A histidine sits amid the helical surface of the Pseudomonas DnrO protein that this 63-residue minibinder is modelled to cover, touching both the binder's first and third helices. Nonpolar side chains surround it, with charged ones farther out.

Target sequence: MTMHYRSLLLPLLLGSLSLGTATASLAAGGHDHHQHGDSAQTLRLDNGKRWVTDAPLRKAMGELGSALHATHDAIHQDRLPTAEYERLAALVNDRVAYMVKNCSLPEQADAQLHLIIASLMAGAEEMAGHGGEGRRAGAVRVIMALNDYGSHFDDPTFKRF

Starting binder: QDSDKYSRGTFMKKLLALYEEGKSPEDVEELLAEHLRNSKSPENPALFRELMGIFVGKVARQQ

Predicted structure:
């Protein structure tokens, strides 16, 4: 019924993603779930250290952290109103746009940041009611992504959950 | 970084611009195809798949 999308994702992503690196290595039986689904593209530290941050990154993440801390108990007690989930979703999307436009990190830190950005955006979609496991689950996904930021990026001012 | 026409950062900026300009899912898909044809770096396939799904959904809802 919804013929709005072409199968561009299937030919290009599957052709690029599935054949080269993951399948042959995993046949050895000692399997790490992160090798295929996450494709060596899981969050990691910078040789045991947290990744460098810049001022725009710390500003955006600090503001997101503050908003999610302020609503944390209501989310976990399942009493946050729908309008507040939508407000949080809009804030996440706004701060992600800000980071995309203003952050300037070294290549490897940038790659790691984009894993977190994708998780933030997925959670924002759910909080806005646009799929997935529901609005509260979306907020939990955002909180988990913010914790991942705090544990992988060197931001002394960031308060974990 | 910003001077690389096919960096991840440039791709993300262009993807965001397509959404902000009210473009179509087809424009999002063409941007990805152009990036993959021209990028010299291996990209994270799972990341790009997730981002594409998100932005295709976003621009489709604008239509």
């Amino acid at each position: 019924m919804t013929m709005h999308y072409r199968s561009l994702l299937l030919p290009l992503l599957l052709g690029s993603l599935s054949l080269g690196t993951a399948t042959a290595s995993l046949a050895a039986g000692g399997h790490d779930h992160h090798q295929h689904g996450d494709s060596a593209q899981t969050l990691r530290l910078d040789n045991g250290k947290r990744w460098v941050t810049d001022a725009p990154l710390r500003k955006a993440m600090g503001e997101l952290g503050s908003a999610l801390h302020a609503t944390h108990d209501a989310i976990h007690q399942d009493r946050l109103p729908t309008a507040e989930y939508e407000r949080l979703a809009a804030l996440v999307n706004d701060r992600v746009a800000y980071m995309v436009k203003n952050c300037s990190l070294p290549e490897q830190a940038d790659a790691q940041l984009h894993l977190i950005i994708a998780s933030l955006m997925a959670g924002a979609e759910e909080m806005a009611g646009h799929g997935g496991e529901g609005r509260r689950a979306g907020a939990v996904r955002v909180i988990m992504a913010l914790n991942d930021y705090g544990s992988h990026f060197d931001d002394p001012t960031f308060k974990r959950f | 970084q910003d001077s690389d026409k096919y960096s991840r950062g440039t791709f993300m900026k262009k993807l965001l611009a397509l959404y902000e300009e009210g473009k179509s899912p087809e424009d999002v898909e063409e941007l990805l195809a152009e990036h993959l044809r021209n990028s010299k770096s291996p990209e994270n396939p799972a990341l790009f798949r997730e981002l594409m799904g998100i932005f295709v959904g976003k621009v489709a809802r604008q239509q």

All structures and outcomes here are model predictions, and none comes from an experiment.

That histidine is target His114. From binder helix 1, Arg8 and Met12 lie against it, Leu16 covers target Ala97, Val100 and Lys101, and Glu20 pairs with that lysine. From helix 3, Leu47, Leu51, Ile54 and Phe55 follow the target from His114 to Glu125, where binder Lys58 and Arg61 form salt bridges. Each variant is compared with the working design, initially this starting binder.

## R8A and F55I

Here's my read on R8A with F55I: probably a large loss in predicted affinity. Binder Arg8 forms salt bridges with target Glu107 and Asp110 and rests on Ala111 and His114, while binder Phe55 meets target Met121. The variant has no reliable pose. Losing the arginine's reach, the aromatic ring or both could be responsible, and neither replacement is kept.

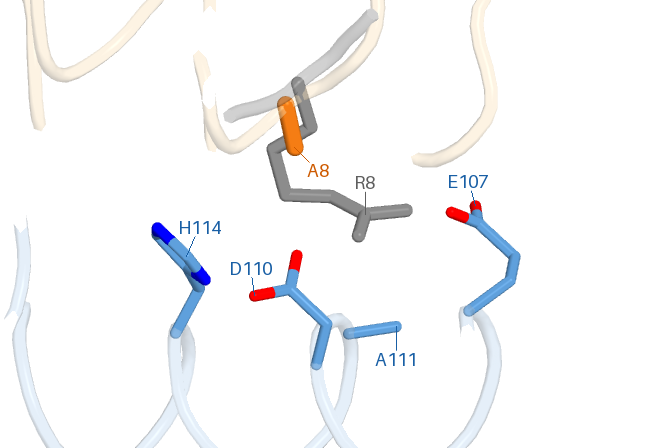
R8A is overlaid on the earlier pose, with the old side chain gray, the new one orange, and target Glu107, Asp110, Ala111 and His114 blue. Here and below, any dashes link polar atoms that lie close in one sampled model; the discussion ignores those that don't recur across predictions.

## E20P and R49H

If E20P and R49H were made, predicted binding would probably be severely compromised. Binder Glu20 pairs with target Lys101, whereas binder Arg49 has no lasting target contact. The variant cannot be placed with confidence. Proline removes the charge and may distort helix 1, though a cost from R49H cannot be excluded. The working design stays.

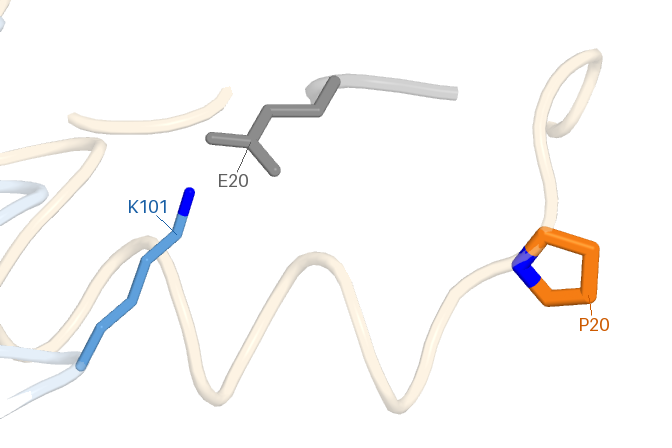
E20P is overlaid on the earlier pose beside target Lys101.

## E26D and P45R

The binder with E26D and P45R is predicted to bind far more avidly than the working design. Neither position, in helices 2 and 3 respectively, contacts the target steadily before or after, but the pose shifts. Binder Met12 gains target Met121, and binder Arg8 trades its salt bridges for a hydrogen bond to the backbone of target Ala111. Binder Asn44 leaves target Gln41, and binder Asp4 approaches the like-charged target Glu107.

Removing proline may alter the start of helix 3, but the replacements are not tested separately. Both enter the working design.

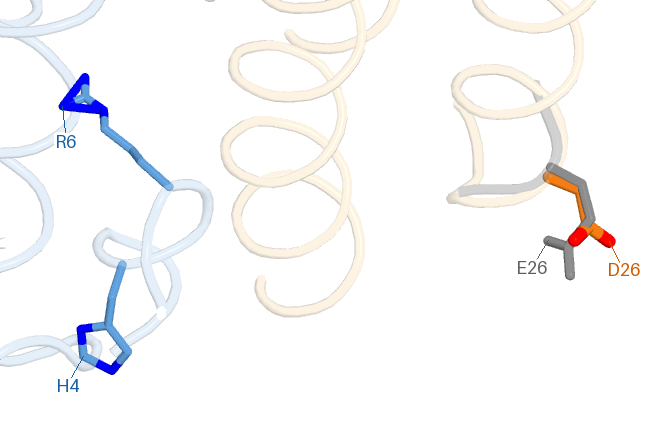
E26D is shown with target His4 and Arg6.

## K13N

My read on K13N is a steep drop in predicted affinity. Binder Lys13, in helix 1, leans on target Val100, and with asparagine no dependable pose emerges. Lysine's long hydrocarbon stem may cover the valine in a way that the shorter, polar and less helix-friendly asparagine cannot. Lys13 stays.

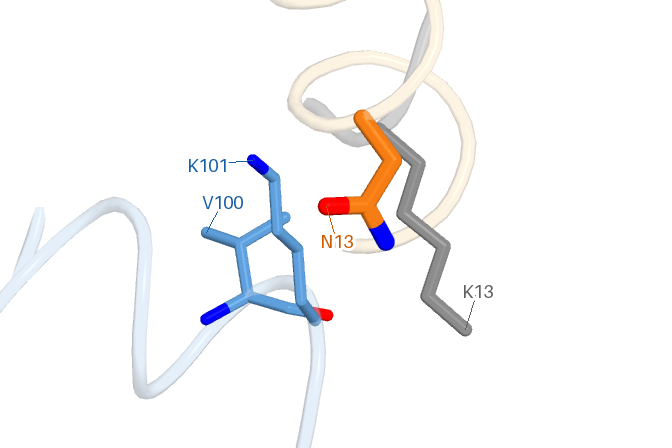
K13N is overlaid on the earlier pose near target Val100 and Lys101.

## G9Q and K58I

If G9Q and K58I were made, modelled binding would probably be much weaker. Binder Gly9 grazes target Asp110 and His114, while binder Lys58 lies on target Met121 and forms a salt bridge with Glu125. The variant's placement is uncertain. Glutamine might crowd helix 1 against the target, and isoleucine cannot make the charge pair. Both are set aside.

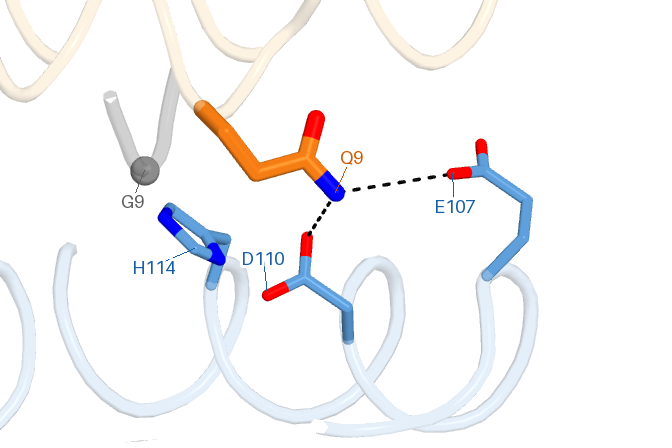
G9Q is shown with target Glu107, Asp110 and His114.

## D4K and L47F

The binder with D4K and L47F is expected to bind far less avidly. Asp4, in a binder loop, sits near target Glu107, so a positive charge looks suitable, yet the variant finds no convincing pose. Binder Leu47 fits against target His114 and Leu115, where a rigid ring may be too bulky. Either replacement could be at fault, and neither is retained.

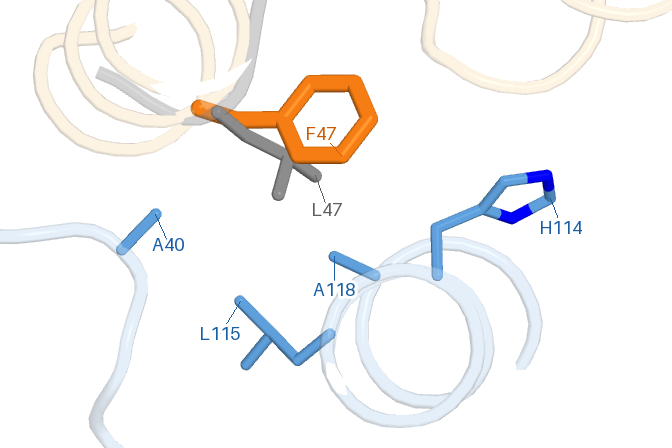
L47F is overlaid on the earlier pose among target Ala40, His114, Leu115 and Ala118.

## R8V and I54F

For R8V with I54F, my read is a large loss in computed affinity. Binder Val8 still touches target His114 but loses Ala111, including the backbone hydrogen bond. Binder Phe54 keeps isoleucine's target partners, Met121, Ala122 and Glu125, and adds Ala118. As the pose shifts, the backbone of binder Gly9 bonds to target Asp110, and binder Lys58 leaves target Met121. The added contacts apparently fail to offset a missing arginine, an oversized ring or both. The working design is unchanged.

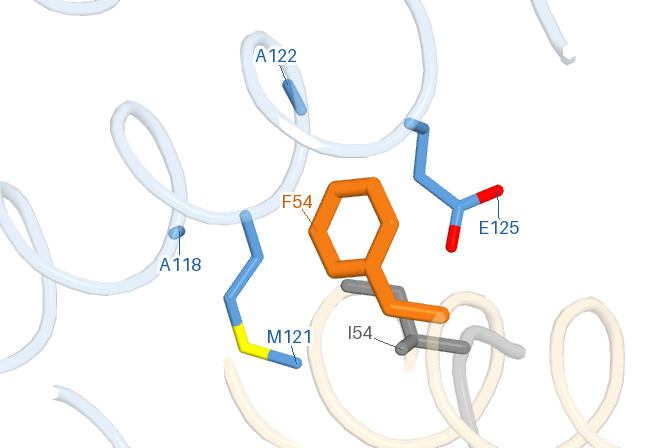
I54F is shown with target Ala118, Met121, Ala122 and Glu125, the old binder overlaid on the new pose.

## M52A

If M52A were made, predicted binding would probably be improved. Neither methionine nor alanine at this helix 3 position holds a contact with the target, so direct contacts do not explain the gain. The pose shifts, and alanine may favor the helix or let the binder's helices settle differently. M52A joins the working design.

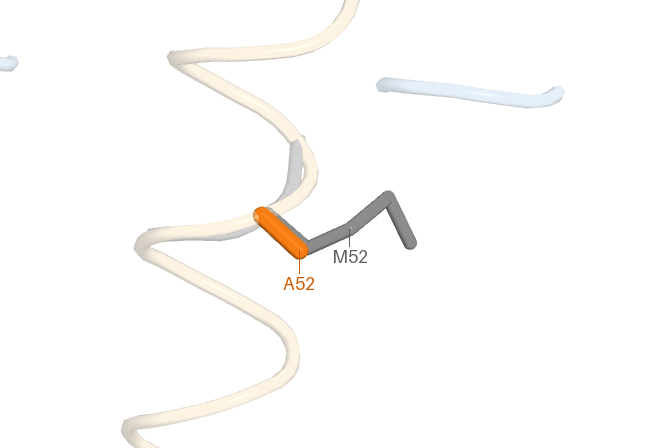
M52A is shown with the old binder overlaid on the new pose and no target residue near enough to draw.

## A60S

The binder with A60S is predicted to bind about as avidly as the working design. This position, late in helix 3, makes no persistent target contact with either side chain, so the added hydroxyl seems to have little to act on. Ala60 stays.

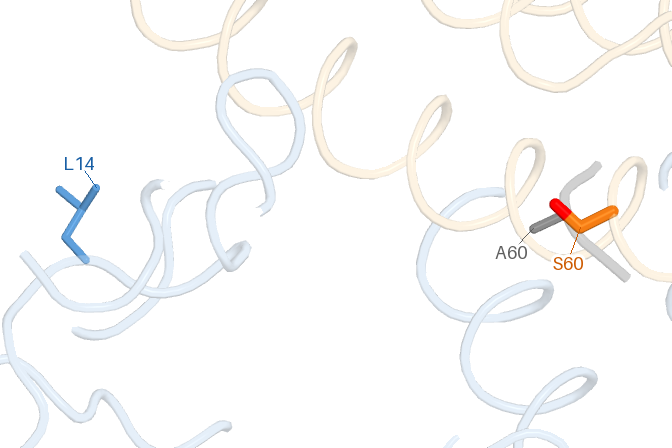
A60S is shown with target Leu14.

## L51I and K58L

Here's my read on L51I with K58L: probably a loss in predicted affinity. Binder position 51 meets target Ala118 with either side chain. Binder Lys58 rests on target Met121 in the working design, whereas Leu58 only brushes target Asn93, Met121 and Glu125 in a shifted pose. Looser packing there may be the cost, though isoleucine's branching near the backbone could also suit helix 3 less well. Neither is kept.

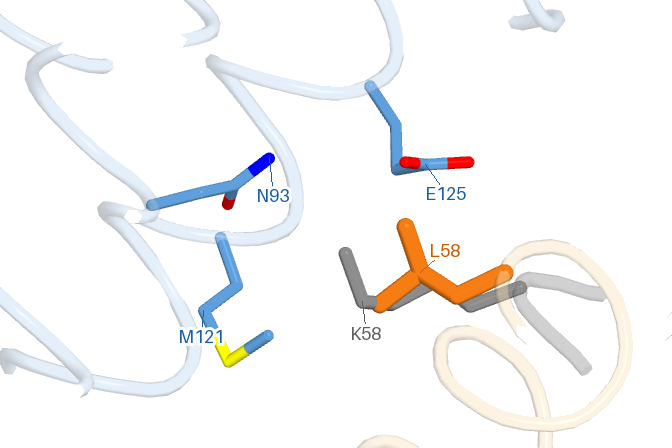
K58L is shown with target Asn93, Met121 and Glu125.

## G9A

If G9A were made, modelled binding would probably be about the same. The pose moves, but binder Ala9 skims target Asp110 and His114 just as glycine does. There appears to be room for a methyl group, with no evident reward for it. The working design keeps Gly9.

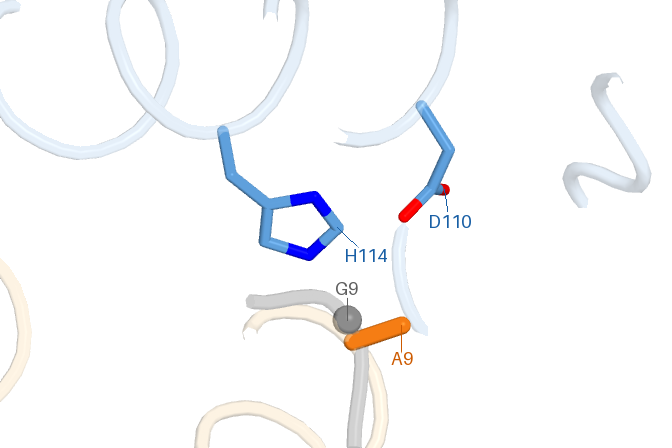
G9A is shown beside target Asp110 and His114.

## I54N

The binder with I54N is expected to bind much less avidly. Binder Ile54 spans target Met121, Ala122 and Glu125, while asparagine retains only Met121. In the altered pose, binder Met12 leaves target His114, binder Glu50 settles on target Ala118, and binder Arg8 swaps its hydrogen bond to target Ala111 for a salt bridge with Glu107. A polar amide probably covers this largely nonpolar patch poorly. Ile54 stays.

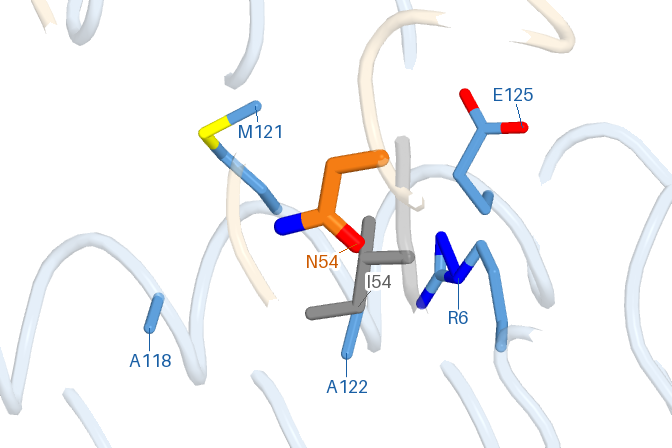
I54N is shown with target Arg6, Ala118, Met121, Ala122 and Glu125.

## R61H

My read on R61H is a large fall in predicted affinity. At the end of binder helix 3, histidine preserves the contact with target His130 but loses the salt bridge to Glu125, plausibly because it is shorter and mostly uncharged. The binder also shifts: its Leu47 leaves target Leu115, and its Arg8 bonds to target Asp110 and the Glu107 backbone in place of Ala111. Arg61 is retained.

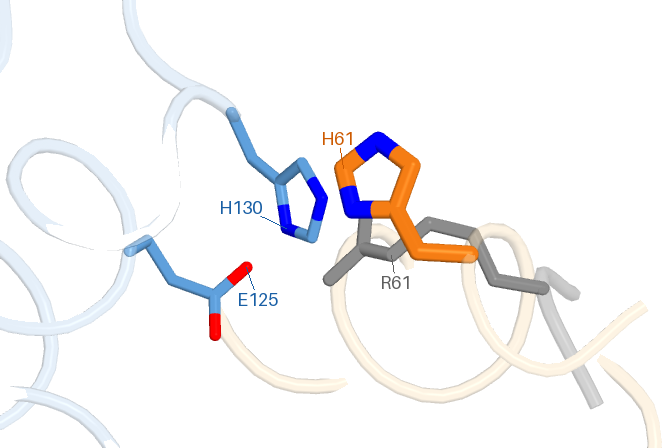
R61H is shown with target Glu125 and His130.

## F55W and K58T

If F55W and K58T were made, computed binding would probably suffer greatly. Binder Phe55 and Lys58 both lie against target Met121, and the variant yields no trustworthy pose. Tryptophan may crowd the methionine, or threonine may fall short of it and weaken helix 3. Neither is carried forward.

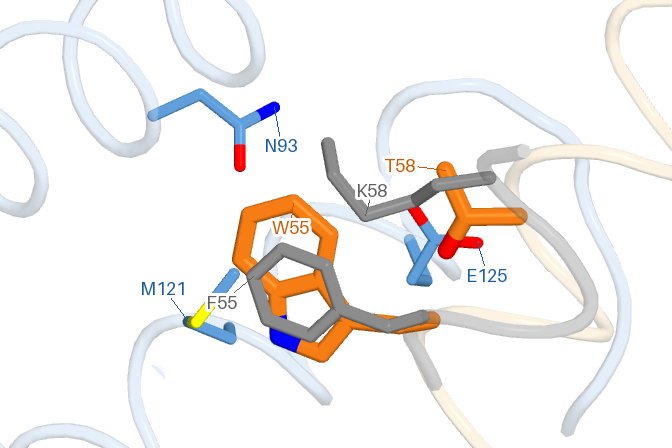
K58T and F55W are overlaid on the earlier pose near target Asn93, Met121 and Glu125.

## M12N and K13L

The binder with M12N and K13L is predicted to bind far less avidly. Binder Met12 reaches target Val100, His114, Ile117 and Met121. Asparagine keeps Val100 and His114, even hydrogen bonding to the histidine, but gives up Ile117 and Met121. Binder Leu13 keeps target Val100 and adds Lys101, which binder Leu16 releases as the pose shifts. Binder Arg8 regains its salt bridges to target Glu107 and Asp110 but loses its bond to Ala111.

Lost nonpolar contact at position 12 is a likely cause, although K13L may contribute. The working design stands.

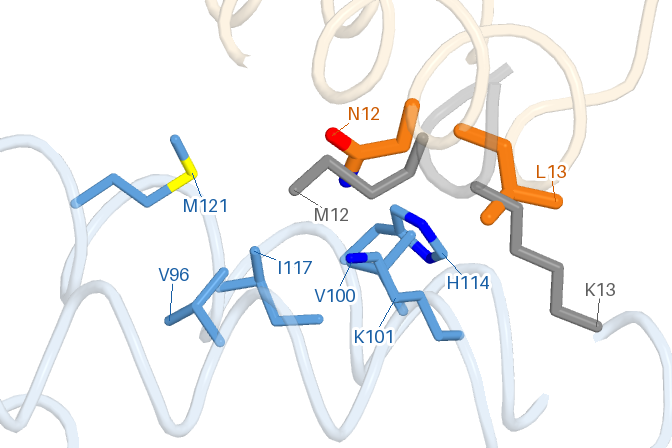
M12N and K13L are shown with target Val96, Val100, Lys101, His114, Ile117 and Met121.

## E50M and R61P

For E50M with R61P, my read is a heavy loss in modelled affinity. Binder Glu50 only grazes target Ala118, while binder Arg61 engages target Glu125 and His130. No clear pose is found for the variant. Proline removes the same salt bridge as R61H and may fray helix 3, while methionine's share is unknown. Both are dropped.

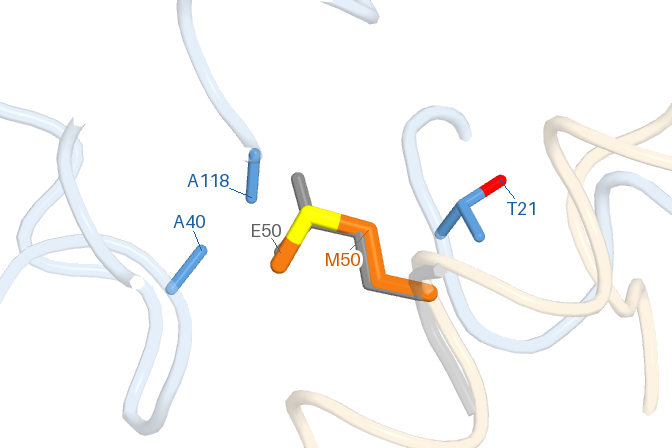
E50M is overlaid on the earlier pose near target Thr21, Ala40 and Ala118.

## F55M

If F55M were made, predicted binding would probably be essentially untouched. Binder Met55 meets target Met121 more lightly than phenylalanine does. With the shift in pose, binder Lys58 moves off Met121 and forms a salt bridge with target Glu125, which may compensate. An aromatic ring therefore seems dispensable here, but with no gain, Phe55 stays.

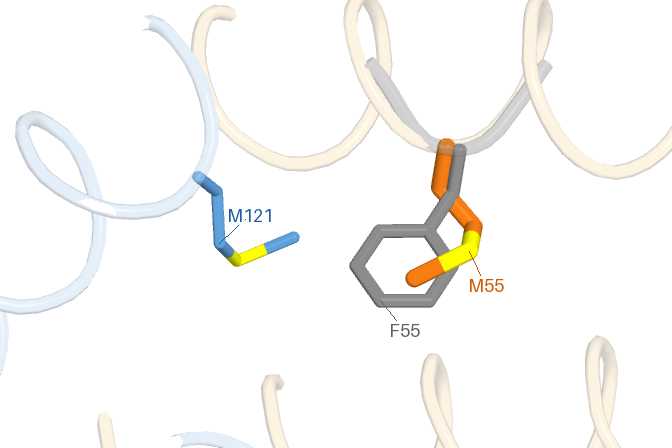
F55M is shown beside target Met121.

## The resulting design

The best design carries E26D, P45R and M52A. It is predicted to bind far better than the start, with a confidently modelled interface, although none of these residues steadily touches the target.

Final binder: QDSDKYSRGTFMKKLLALYEEGKSPDDVEELLAEHLRNSKSPENRALFRELAGIFVGKVARQQ

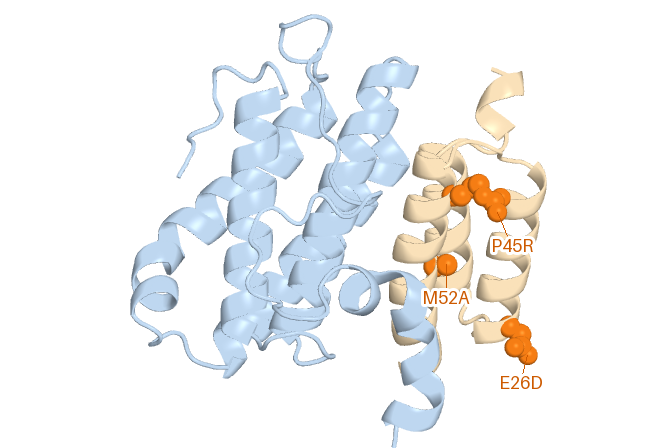
The final complex shows the target in pale blue and the binder in pale orange, with side chains that differ from the start as orange spheres.

## What this target wants

The predictions favor nonpolar cover over target Val100, His114, Ala118 and Met121. On binder helix 1, that means a long hydrophobic side chain like Met12, with lysine preferred over asparagine at 13. On helix 3, it means an aliphatic Ile54 beside phenylalanine or methionine at 55. Binder Leu16, Leu47 and Leu51 complete the surface, though their individual importance is untested.

At the edge, the clearest preference is for a long, positive side chain at binder position 61, reaching target Glu125. Binder Arg8, Glu20 and Lys58 also look worth keeping, on the weaker evidence of paired replacements. Arg8's salt bridges alone are a poor guide, since they return in several variants predicted to bind much more weakly.

The predictions disfavor short polar side chains on the nonpolar patch. Pairs that put proline into the contact helices or larger rings at binder positions 47, 54 or 55 also fare badly. Alanine at 9 and serine at 60 are tolerated, and the favored changes lie off the contact surface, where they may adjust how the helices sit on the target.